# Exploring an antibody Fv against a YbaB/EbfC family protein

Our target was a YbaB/EbfC family DNA-binding protein from Mycobacteriaceae, possibly a single domain of it.

Target sequence: MAVYEYPDYQAHAAMVAGMKERIQRMNKVLVRLEQEWDNAGMDARSSNHDVALSVDCKGRLMSLSLAEGCTTRYDHIGLEELINATLKKAVTDMNEETLHIEREIGEEARGS

Starting Fv, numbered sequentially along each chain: VH: EVQLVQSGAEVKKPGESLKISCKGSGYTYIYNYAHWVRQAPGQRLEWMGSINTNDGTPAYNQKFKDRFVFSLDTSVSTAYLQISSLKAEDTAVYYCARGLWRTMDYWGQGTTVTVSS VL: DIQMTQSPSSVSASVGDRVTITCSASQGSRHYLNWYQQKPGKAPKLLIYHASDLGSGVPSRFSGSGSGTDFTLTISSLQPEDFATYYCQYSYSYTFTFGGGTKLEIK

Here is the predicted structure of the unmutated complex.
Amino acid sequence: MAVYEYPDYQAHAAMVAGMKERIQRMNKVLVRLEQEWDNAGMDARSSNHDVALSVDCKGRLMSLSLAEGCTTRYDHIGLEELINATLKKAVTDMNEETLHIEREIGEEARGS
Amino acid sequence: EVQLVQSGAEVKKPGESLKISCKGSGYTYIYNYAHWVRQAPGQRLEWMGSINTNDGTPAYNQKFKDRFVFSLDTSVSTAYLQISSLKAEDTAVYYCARGLWRTMDYWGQGTTVTVSS
Amino acid sequence: DIQMTQSPSSVSASVGDRVTITCSASQGSRHYLNWYQQKPGKAPKLLIYHASDLGSGVPSRFSGSGSGTDFTLTISSLQPEDFATYYCQYSYSYTFTFGGGTKLEIK
């Protein structure tokens, strides 16, 4: 009864303080993760190097380079397919990079 | 195929200014980045900054925010580096490079700048 | 605020040797590391991008590996044209940093 008031008060205060610290740490990790993802990007090239491009973490095309003569060597369907295949590679590699970023930041947070 | 051709060597005195050109060919100029990289004699490569060839937005390395100006003329696929108030320490080879965001895959031949003190 | 430490600063080797050059970042969790080759009086040439992908026209004797903070350029069997200075370059967001270079000389 008296034990109920005194122990509960101390235990609750410590639990709330611990939860606040964990939430603050989690918020710092999430902010850093968002910053790292926003800064992430990936380059890709077709195997014949006729197409080179880069994407950001949202898959937005950041740059595109077509080799001289592409419109002569390919019809529009062939060129579209080559660009799309190269873009798919870039997005696939970007997805792997975002997982790598998440893993590394998660490990750092747990290690400290 | 992809080529970047820079203007010729410059010999200058302190306090003068210069403008280096870098003409690109063999690629889609306006969907790229043009980078500027400096190499002083016997020193490492040093990234100066870049300019987005689509909208002309420059990004400068903090060290080069003063006296160095990047610009474009997309009608002739040419990037420019302007250096004002030249100092002896500006003596270096200046390279332009084409960038796909994270890489500098094709480089100009370099422009040697000598500033006699 | 990323520092790149490249080692060794120079190496002497013979044609046919296997050479390994390392590059370490002071911090990092990214694979945005590139390797460049520069011959005296010439512009750099891209060798490796994204830590391990070969640049255009780069011979297969060049390979890159590594992740996190530690990266390696390997030349499996040196050729006469490989004697040059090699630079690593790390990119983070809009910041680009070159290593100090490794000069590869004939023994």
């Amino acid at each position: 009864m008296a034990v109920y008031e005194y122990p509960d008060y101390q235990a609750h205060a410590a639990m709330v303080a611990g939860m606040k610290e964990r939430i603050q740490r989690m918020n710092k990790v999430l902010v850093r993760l968002e910053q790292e993802w926003d800064n992430a990007g990936m380059d890709a090239r077709s195997s014949n190097h006729d197409v080179a491009l880069s994407v950001d973490c949202k898959g937005r095309l950041m740059s595109l380079s077509l080799a001289e003569g592409c419109t002569t060597r390919y019809d529009h369907i062939g060129l579209e397919e080559l660009i799309n295949a190269t873009l798919k590679k870039a997005v696939t590699d970007m997805n792997e990079e975002t997982l790598h970023i998440e893993r590394e930041i998660g490990e750092e947070a747990r290690g400290s | 195929e992809v080529q970047l051709v820079q203007s010729g060597a410059e010999v200058k005195k302190p306090g003068e200014s210069l403008k280096i050109s870098c003409k690109g060919s063999g690629y889609t100029y306006i969907y790229n980045y043009a980078h500027w990289v400096r190499q002083a004699p016997g020193q490492r490569l040093e990234w100066m900054g870049s300019i987005n060839t689509n909208d002309g937005t420059p990004a400068y390395n903090q060290k080069f925010k003063d006296r160095f100006v990047f610009s474009l003329d997309t009608s002739v696929s040419t990037a420019y580096l302007q250096i004002s108030s030249l100092k002896a320490e500006d003596t270096a080879v200046y390279y332009c490079a084409r960038g796909l965001w994270r890489t500098m895959d094709y480089w100009g031949q370099g422009t040697t700048v000598t500033v006699s003190s | 605020d990323i520092q790149m430490t490249q080692s060794p600063s120079s190496v002497s080797a013979s044609v046919g040797d296997r050479v390994t050059i390392t590059c370490s970042a002071s911090q990092g969790s990214r694979h945005y590391l590139n390797w460049y080759q520069q011959k005296p009086g010439k512009a750099p040439k891209l060798l490796i991008y994204h830590a391990s992908d070969l640049g255009s026209g780069v011979p297969s004797r060049f390979s890159g590996s590594g992740s996190g903070t530690d990266f390696t350029l390997t030349i499996s069997s040196l050729q006469p044209e490989d004697f040059a200075t090699y630079y690593c370059q790390y990119s983070y967001s809009y910041t680009f940093t070159f290593g100090g270079g490794t000069k590869l000389e004939i023994k």

Every structure and outcome here came from computational prediction, and none was measured.

## 1. VH Y27H

We began in CDR-H1 with VH Y27H, a predicted neutral change. Neither the starting design nor this mutant could be placed reliably on the target, so we had no contacts to compare. The starting design remained the current lead.

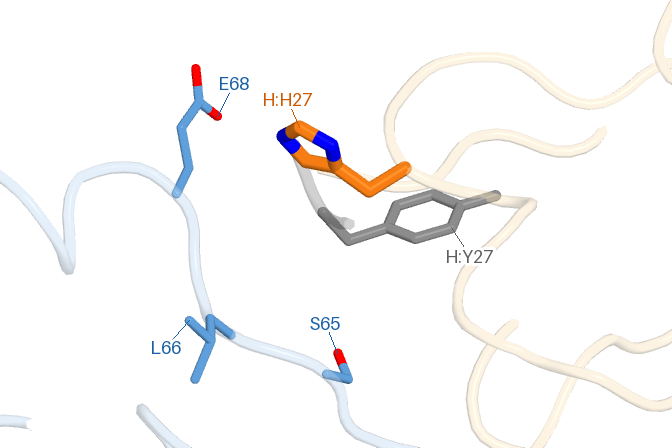
VH Y27H near target S65, L66 and E68, with the old side chain gray, the new one orange and target residues blue. Only one of the repeated predictions is pictured each time, with dashes for its possible hydrogen bonds; only those that persist from model to model count as bonds in the text.

## 2. VL S29N and VL S56Y

With VL S29N in CDR-L1 and VL S56Y in CDR-L2, predicted binding paralleled the current lead's. Where the pose had been uncertain, VL N29 now hydrogen-bonded to target E104 and VL Y56 lay against target H49. Plausible contacts brought no clear advantage, and neither replacement was kept.

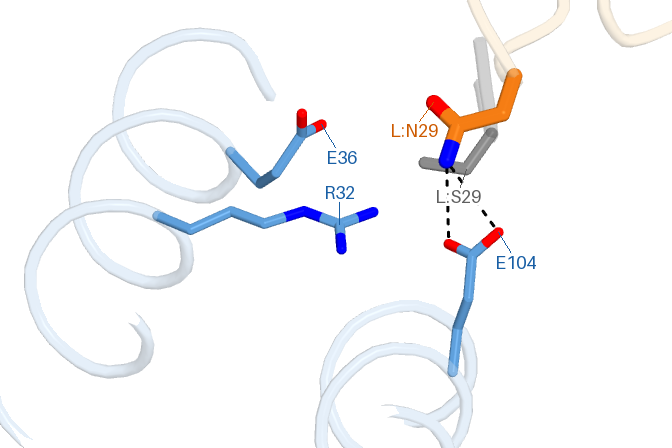
VL S29N with target R32, E36 and E104.

## 3. VH T103Y and VL Y32F

Pairing VH T103Y in CDR-H3 with VL Y32F in CDR-L1 was a predicted setback. One added an aromatic ring and the other removed a hydroxyl. With the pose uncertain before and after, we could blame neither individually, and both were dropped.

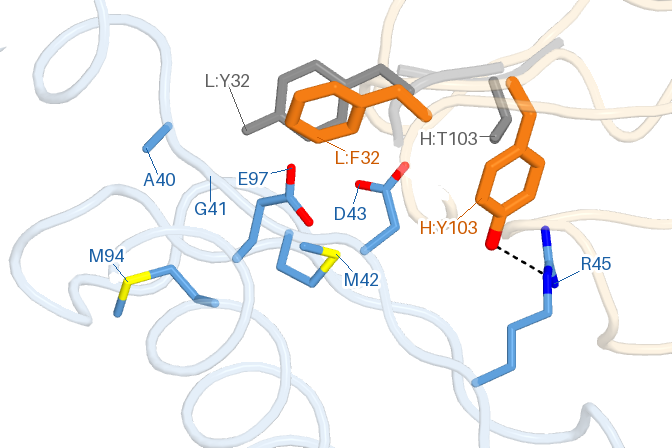
VL Y32F and VH T103Y with target A40 to D43, R45, M94 and E97.

## 4. VH L100W

Against the current lead, VH L100W in CDR-H3 lost on predicted binding. Tryptophan may have been too bulky, though without a dependable pose no contacts could show that. Leucine stayed.

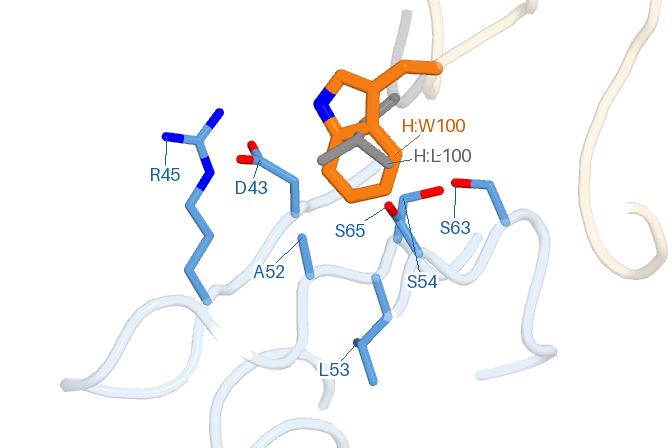
VH L100W with target D43, R45, A52, L53 and S54.

## 5. VL Y92R

In the presence of VL Y92R, in CDR-L3, modelled binding appeared enhanced. The tyrosine design had lacked a reliable pose, whereas the arginine formed salt bridges with target E36 and E104. Both glutamates sit in helices, and a long, positively charged side chain probably helped anchor the Fv on that acidic surface. This mutant became the current lead.

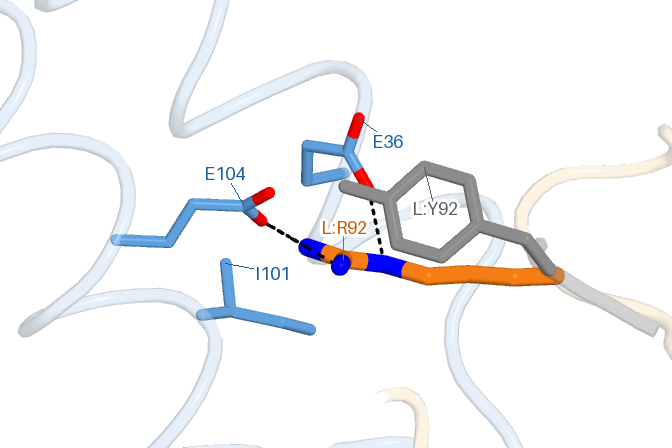
VL Y92R with target E36, I101 and E104, the old binder laid onto the new pose.

## 6. VH L100A and VL Y32W

After VH L100A in CDR-H3 and VL Y32W in CDR-L1, predicted binding deteriorated sharply. VH L100 had rested on target strand residues A52 and L53, its backbone hydrogen-bonded to S54, while VL Y32 had only grazed target E97. The mutant could no longer be placed with confidence. Lost leucine packing or added tryptophan bulk could have been responsible, and we kept neither replacement.

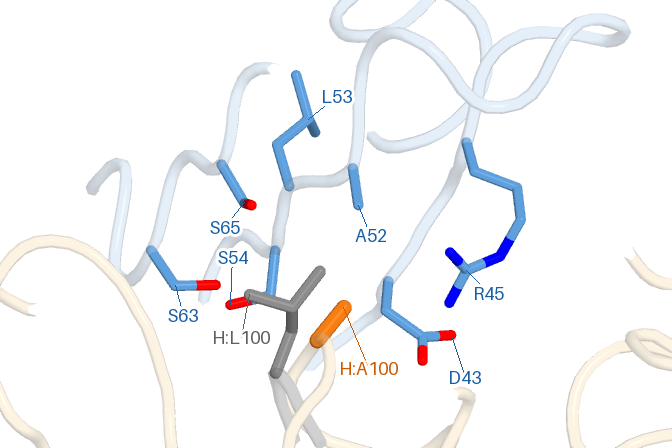
VH L100A with target D43, R45, A52, L53 and S54.

## 7. VH Y31L and VH D105S

VH Y31L in CDR-H1 and VH D105S in CDR-H3 together amounted to a predicted setback. The tyrosine had leaned on target M62, and the aspartate had formed a salt bridge with target R45. With both ring and charge gone, the pose became uncertain. Either loss might have mattered, and the current lead stood.

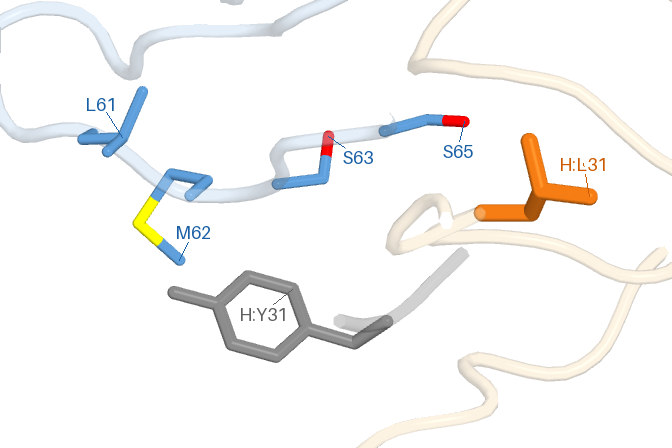
VH Y31L with target L61, M62, S63 and S65, the mutant laid onto the earlier design's pose.

## 8. VL D53T and VL S93T

The mutant carrying VL D53T in CDR-L2 and VL S93T in CDR-L3 underperformed the current lead in predicted binding. VL D53 had made a salt bridge with target K89, but threonine found no stable partner. At VL 93, a side-chain hydrogen bond to target E36 gave way to a backbone bond to target N39.

The pose also shifted. CDR-H1 gained contacts with target L64 and L66, while VL lost contacts with target D43, R45 and H49. Both replacements were set aside.

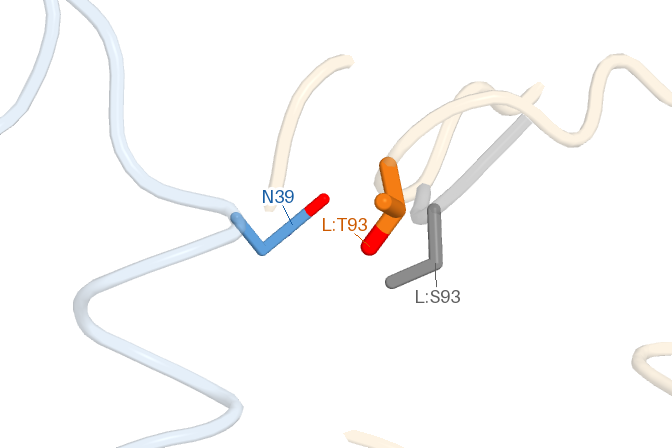
VL S93T with target N39, the old binder laid onto the new pose.

## 9. VL D53S

VL D53S, on its own in CDR-L2, was a predicted setback. The salt bridge to target K89 vanished again, and the pose again shifted, with CDR-H1 gaining target L64 and L66 as VL lost its hold on target R45 and H49. Neither serine nor threonine carries a charge, so the aspartate's charge probably helped position VL. We retained it.

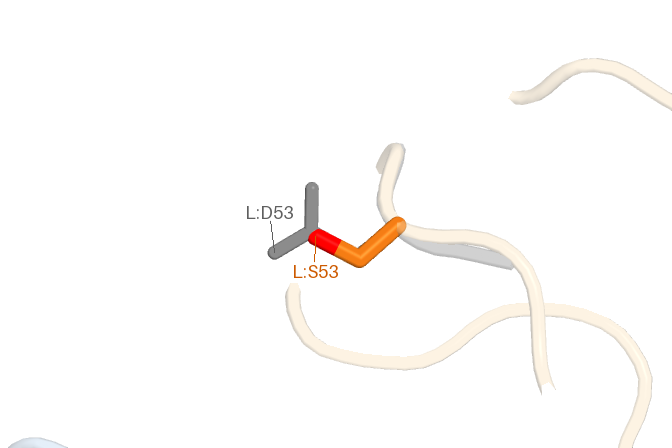
VL D53S, the old binder laid onto the new pose, with no target residue close enough to draw.

## 10. VL L54I

Against the current lead, VL L54I in CDR-L2 tied on predicted binding. Both residues hydrogen-bonded through their backbone to H49 in a target loop, which probably explains why the side chain's shape mattered so little. Leucine stayed.

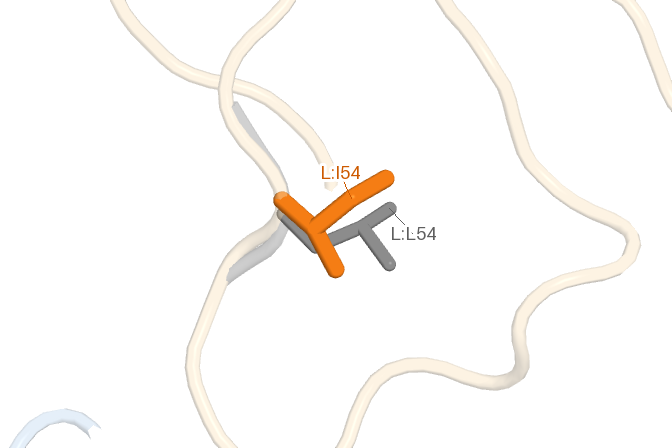
VL L54I, with no target residue close enough to draw.

## 11. VH I30V

With VH I30V in CDR-H1, modelled binding appeared unaffected. Isoleucine had made no persistent contact, while the smaller valine settled against target S65. That extra touch apparently added little, and it was not carried forward.

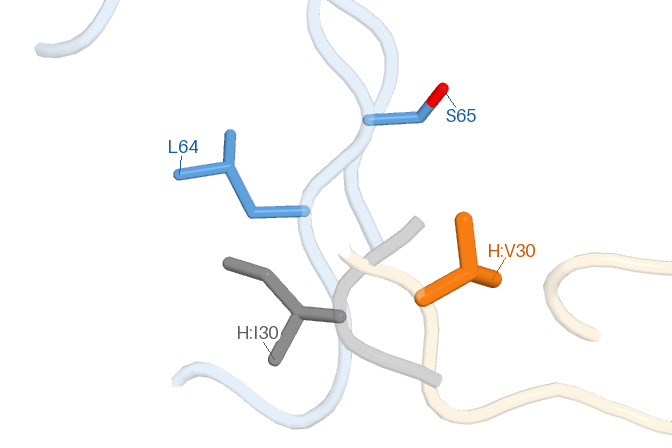
VH I30V with target L64 and S65.

## 12. VH W101F and VL H31Y

After VH W101F in CDR-H3 and VL H31Y in CDR-L1, predicted binding improved. Phenylalanine covered target loop residues A40 and G41, as tryptophan had, so a smaller ring seemed sufficient there.

VL H31 had touched target M42 and hydrogen-bonded to E97. The longer tyrosine lay across target M42, D93, E96 and E97, hydrogen-bonding to D93 and E96. Its ring and hydroxyl plausibly suited this acidic patch, but we could not divide the credit between the replacements. Both entered the current lead.

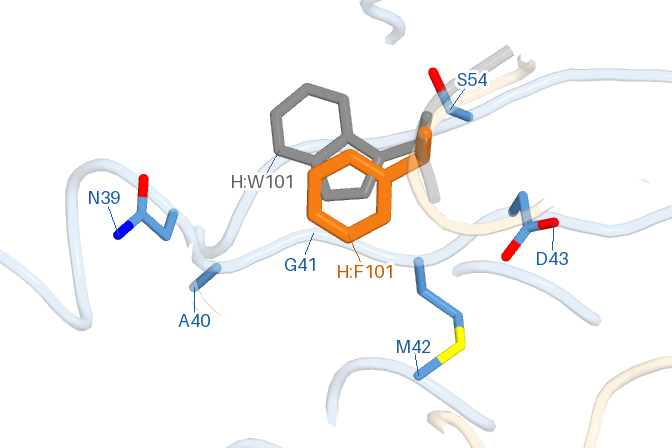
VH W101F with target N39 to D43 and S54.

## 13. VL T95P

VL T95P in CDR-L3 came out as a large predicted improvement. Yet neither threonine nor proline made lasting contact with the target, so the changes lay elsewhere. VH Y31 gained a backbone-to-backbone hydrogen bond with target L64, and VH Y33 came to rest on target M62 and S63. Meanwhile, VH T103 lost its packing on target R45, and VL Y31 lost its contact with target M42 and its hydrogen bond to D93.

Proline restricts the backbone, so it may have held CDR-L3 in a shape that seated the whole Fv better. This mutant became the current lead.

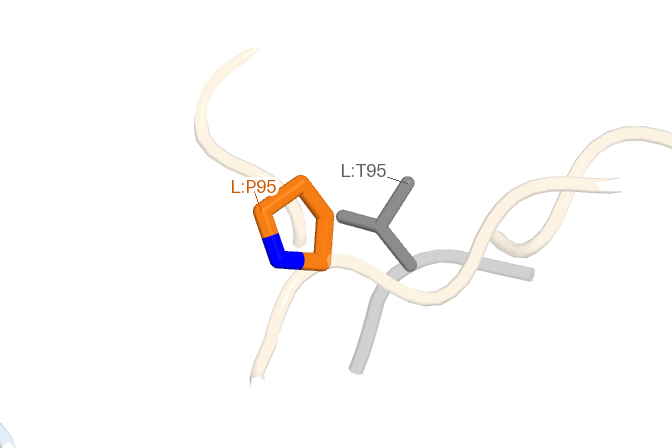
VL T95P, with no target residue close enough to draw.

## 14. VH L100I

The VH L100I mutant, in CDR-H3, fell far short of the current lead in predicted binding. Leucine had spanned target D43, R45, A52 and L53, whereas isoleucine reached only A52 and L53. VH Y31 and Y33 also lost contacts with target S63 and M62, respectively, and new ones, including VH F101 against target M62, did not compensate.

Isoleucine matches leucine in size but branches nearer the backbone, so this site seemed to select for shape. Leucine stayed.

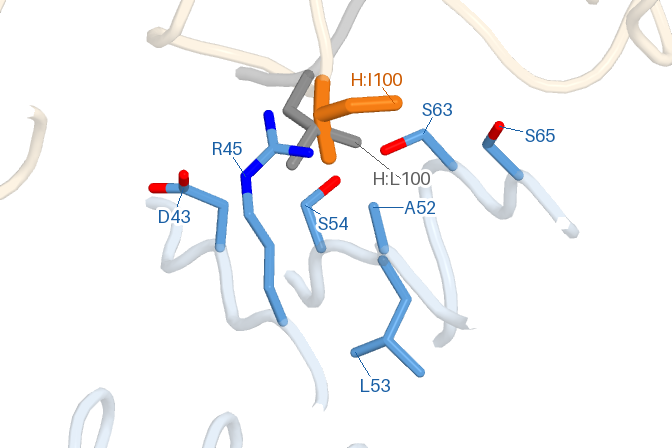
VH L100I with target D43, R45, A52, L53 and S54.

## 15. VH L100V and VL G55R

Combining VH L100V in CDR-H3 with VL G55R in CDR-L2 was a predicted setback. Valine, like isoleucine, kept target A52 and L53 but missed D43 and R45. VL G55 had brushed target H49, and arginine found no steady partner. VH R102 gained a salt bridge with target D43, but VH F101 lost contacts with target N39 and D43.

The result fitted a preference for leucine's shape, though the arginine could also have contributed. Neither replacement was kept.

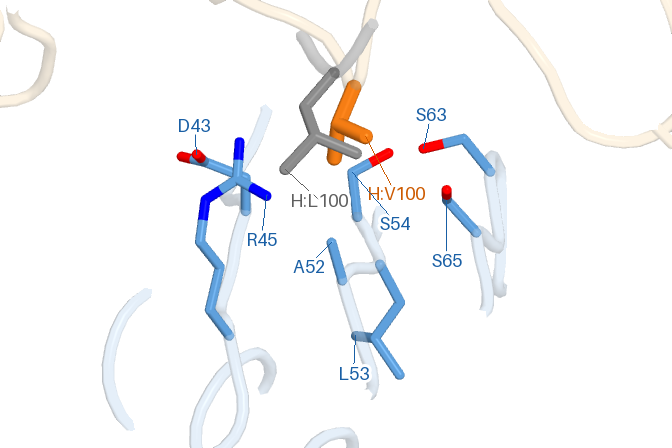
VH L100V with target D43, R45, A52, L53 and S54.

## 16. VH N32V

Against the current lead, VH N32V in CDR-H1 came out level on predicted binding. Both side chains only skimmed target M62 and S63, so polarity probably mattered little here. VH N54 gained a hydrogen bond to the backbone of target L61, without clear benefit. The current lead stood.

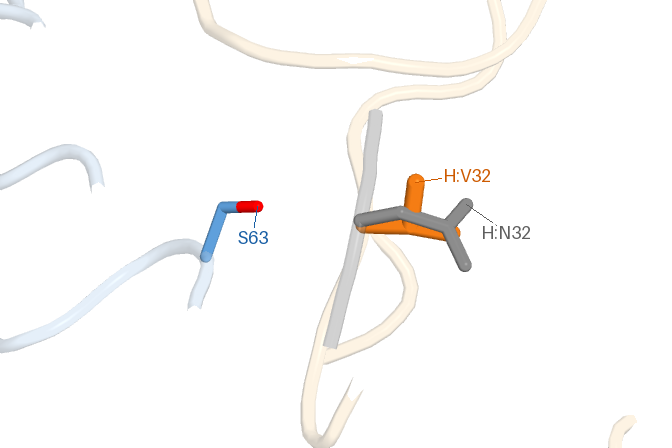
VH N32V with target S63.

## 17. VH R102P

In the presence of VH R102P, in CDR-H3, modelled binding appeared greatly diminished. Arginine had hydrogen-bonded to the backbone of target G41, lain against target D43 and bonded to D43 through its own backbone. With proline, no reliable pose remained. Proline lacks both arginine's reach and a backbone NH, and it may also have distorted the loop. Arginine stayed.

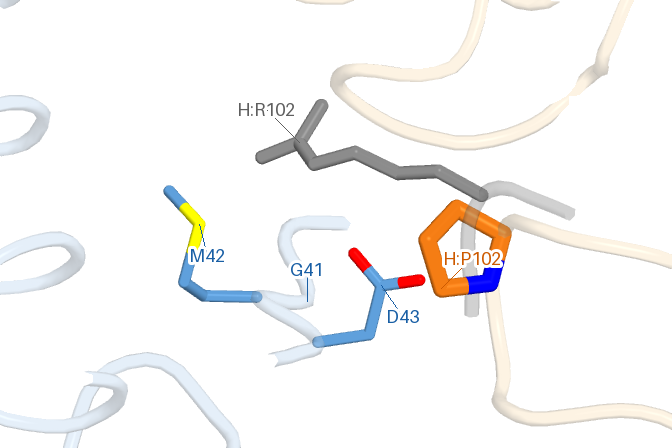
VH R102P with target G41, M42 and D43.

## What this target wants from a binder

The best design was the mutant from trial 13, carrying VH W101F and VL H31Y, Y92R and T95P. It had a confidently modelled interface and far better predicted binding than the start.

Final Fv: VH: EVQLVQSGAEVKKPGESLKISCKGSGYTYIYNYAHWVRQAPGQRLEWMGSINTNDGTPAYNQKFKDRFVFSLDTSVSTAYLQISSLKAEDTAVYYCARGLFRTMDYWGQGTTVTVSS VL: DIQMTQSPSSVSASVGDRVTITCSASQGSRYYLNWYQQKPGKAPKLLIYHASDLGSGVPSRFSGSGSGTDFTLTISSLQPEDFATYYCQYSRSYPFTFGGGTKLEIK

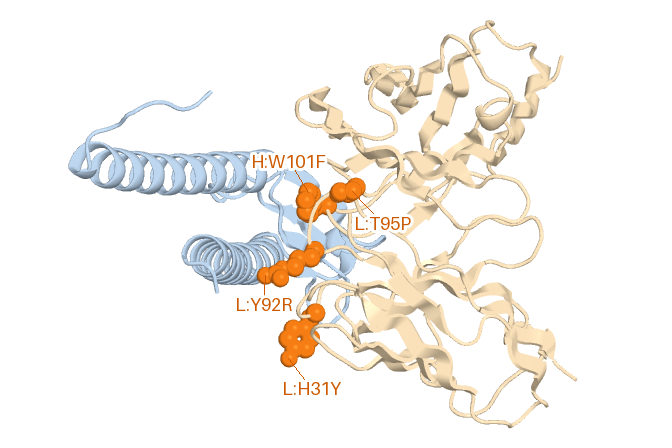
The final complex, with the target pale blue, the binder pale orange and side chains that differ from the start as orange spheres.

The predictions favored a CDR-H3 fitted closely to the target's strands and neighboring loop. That meant leucine at VH 100 against target D43, R45, A52 and L53, an aromatic ring at VH 101 over target N39 to G41, and arginine at VH 102 bonding to target G41 and D43. VH T103 and D105 offered target R45 a hydrogen bond and a negative charge. Alongside them, VH Y29, Y31 and Y33 lined the target strand from M62 to S65.

On the acidic helical surface, the models favored positive charge, with VL R92 finally pairing with target E97 and E104, and VL R30 with E97. They also favored proline at VL 95, probably for loop shape, and aspartate at VL 53, although its salt bridge to target K89 was not among the final contacts. Nor were the contacts of VL Y31, whose own contribution remained uncertain.

The predictions argued against reshaping VH L100, putting proline at VH 102 or neutralizing VL D53, and they gave little reward for an added peripheral contact alone.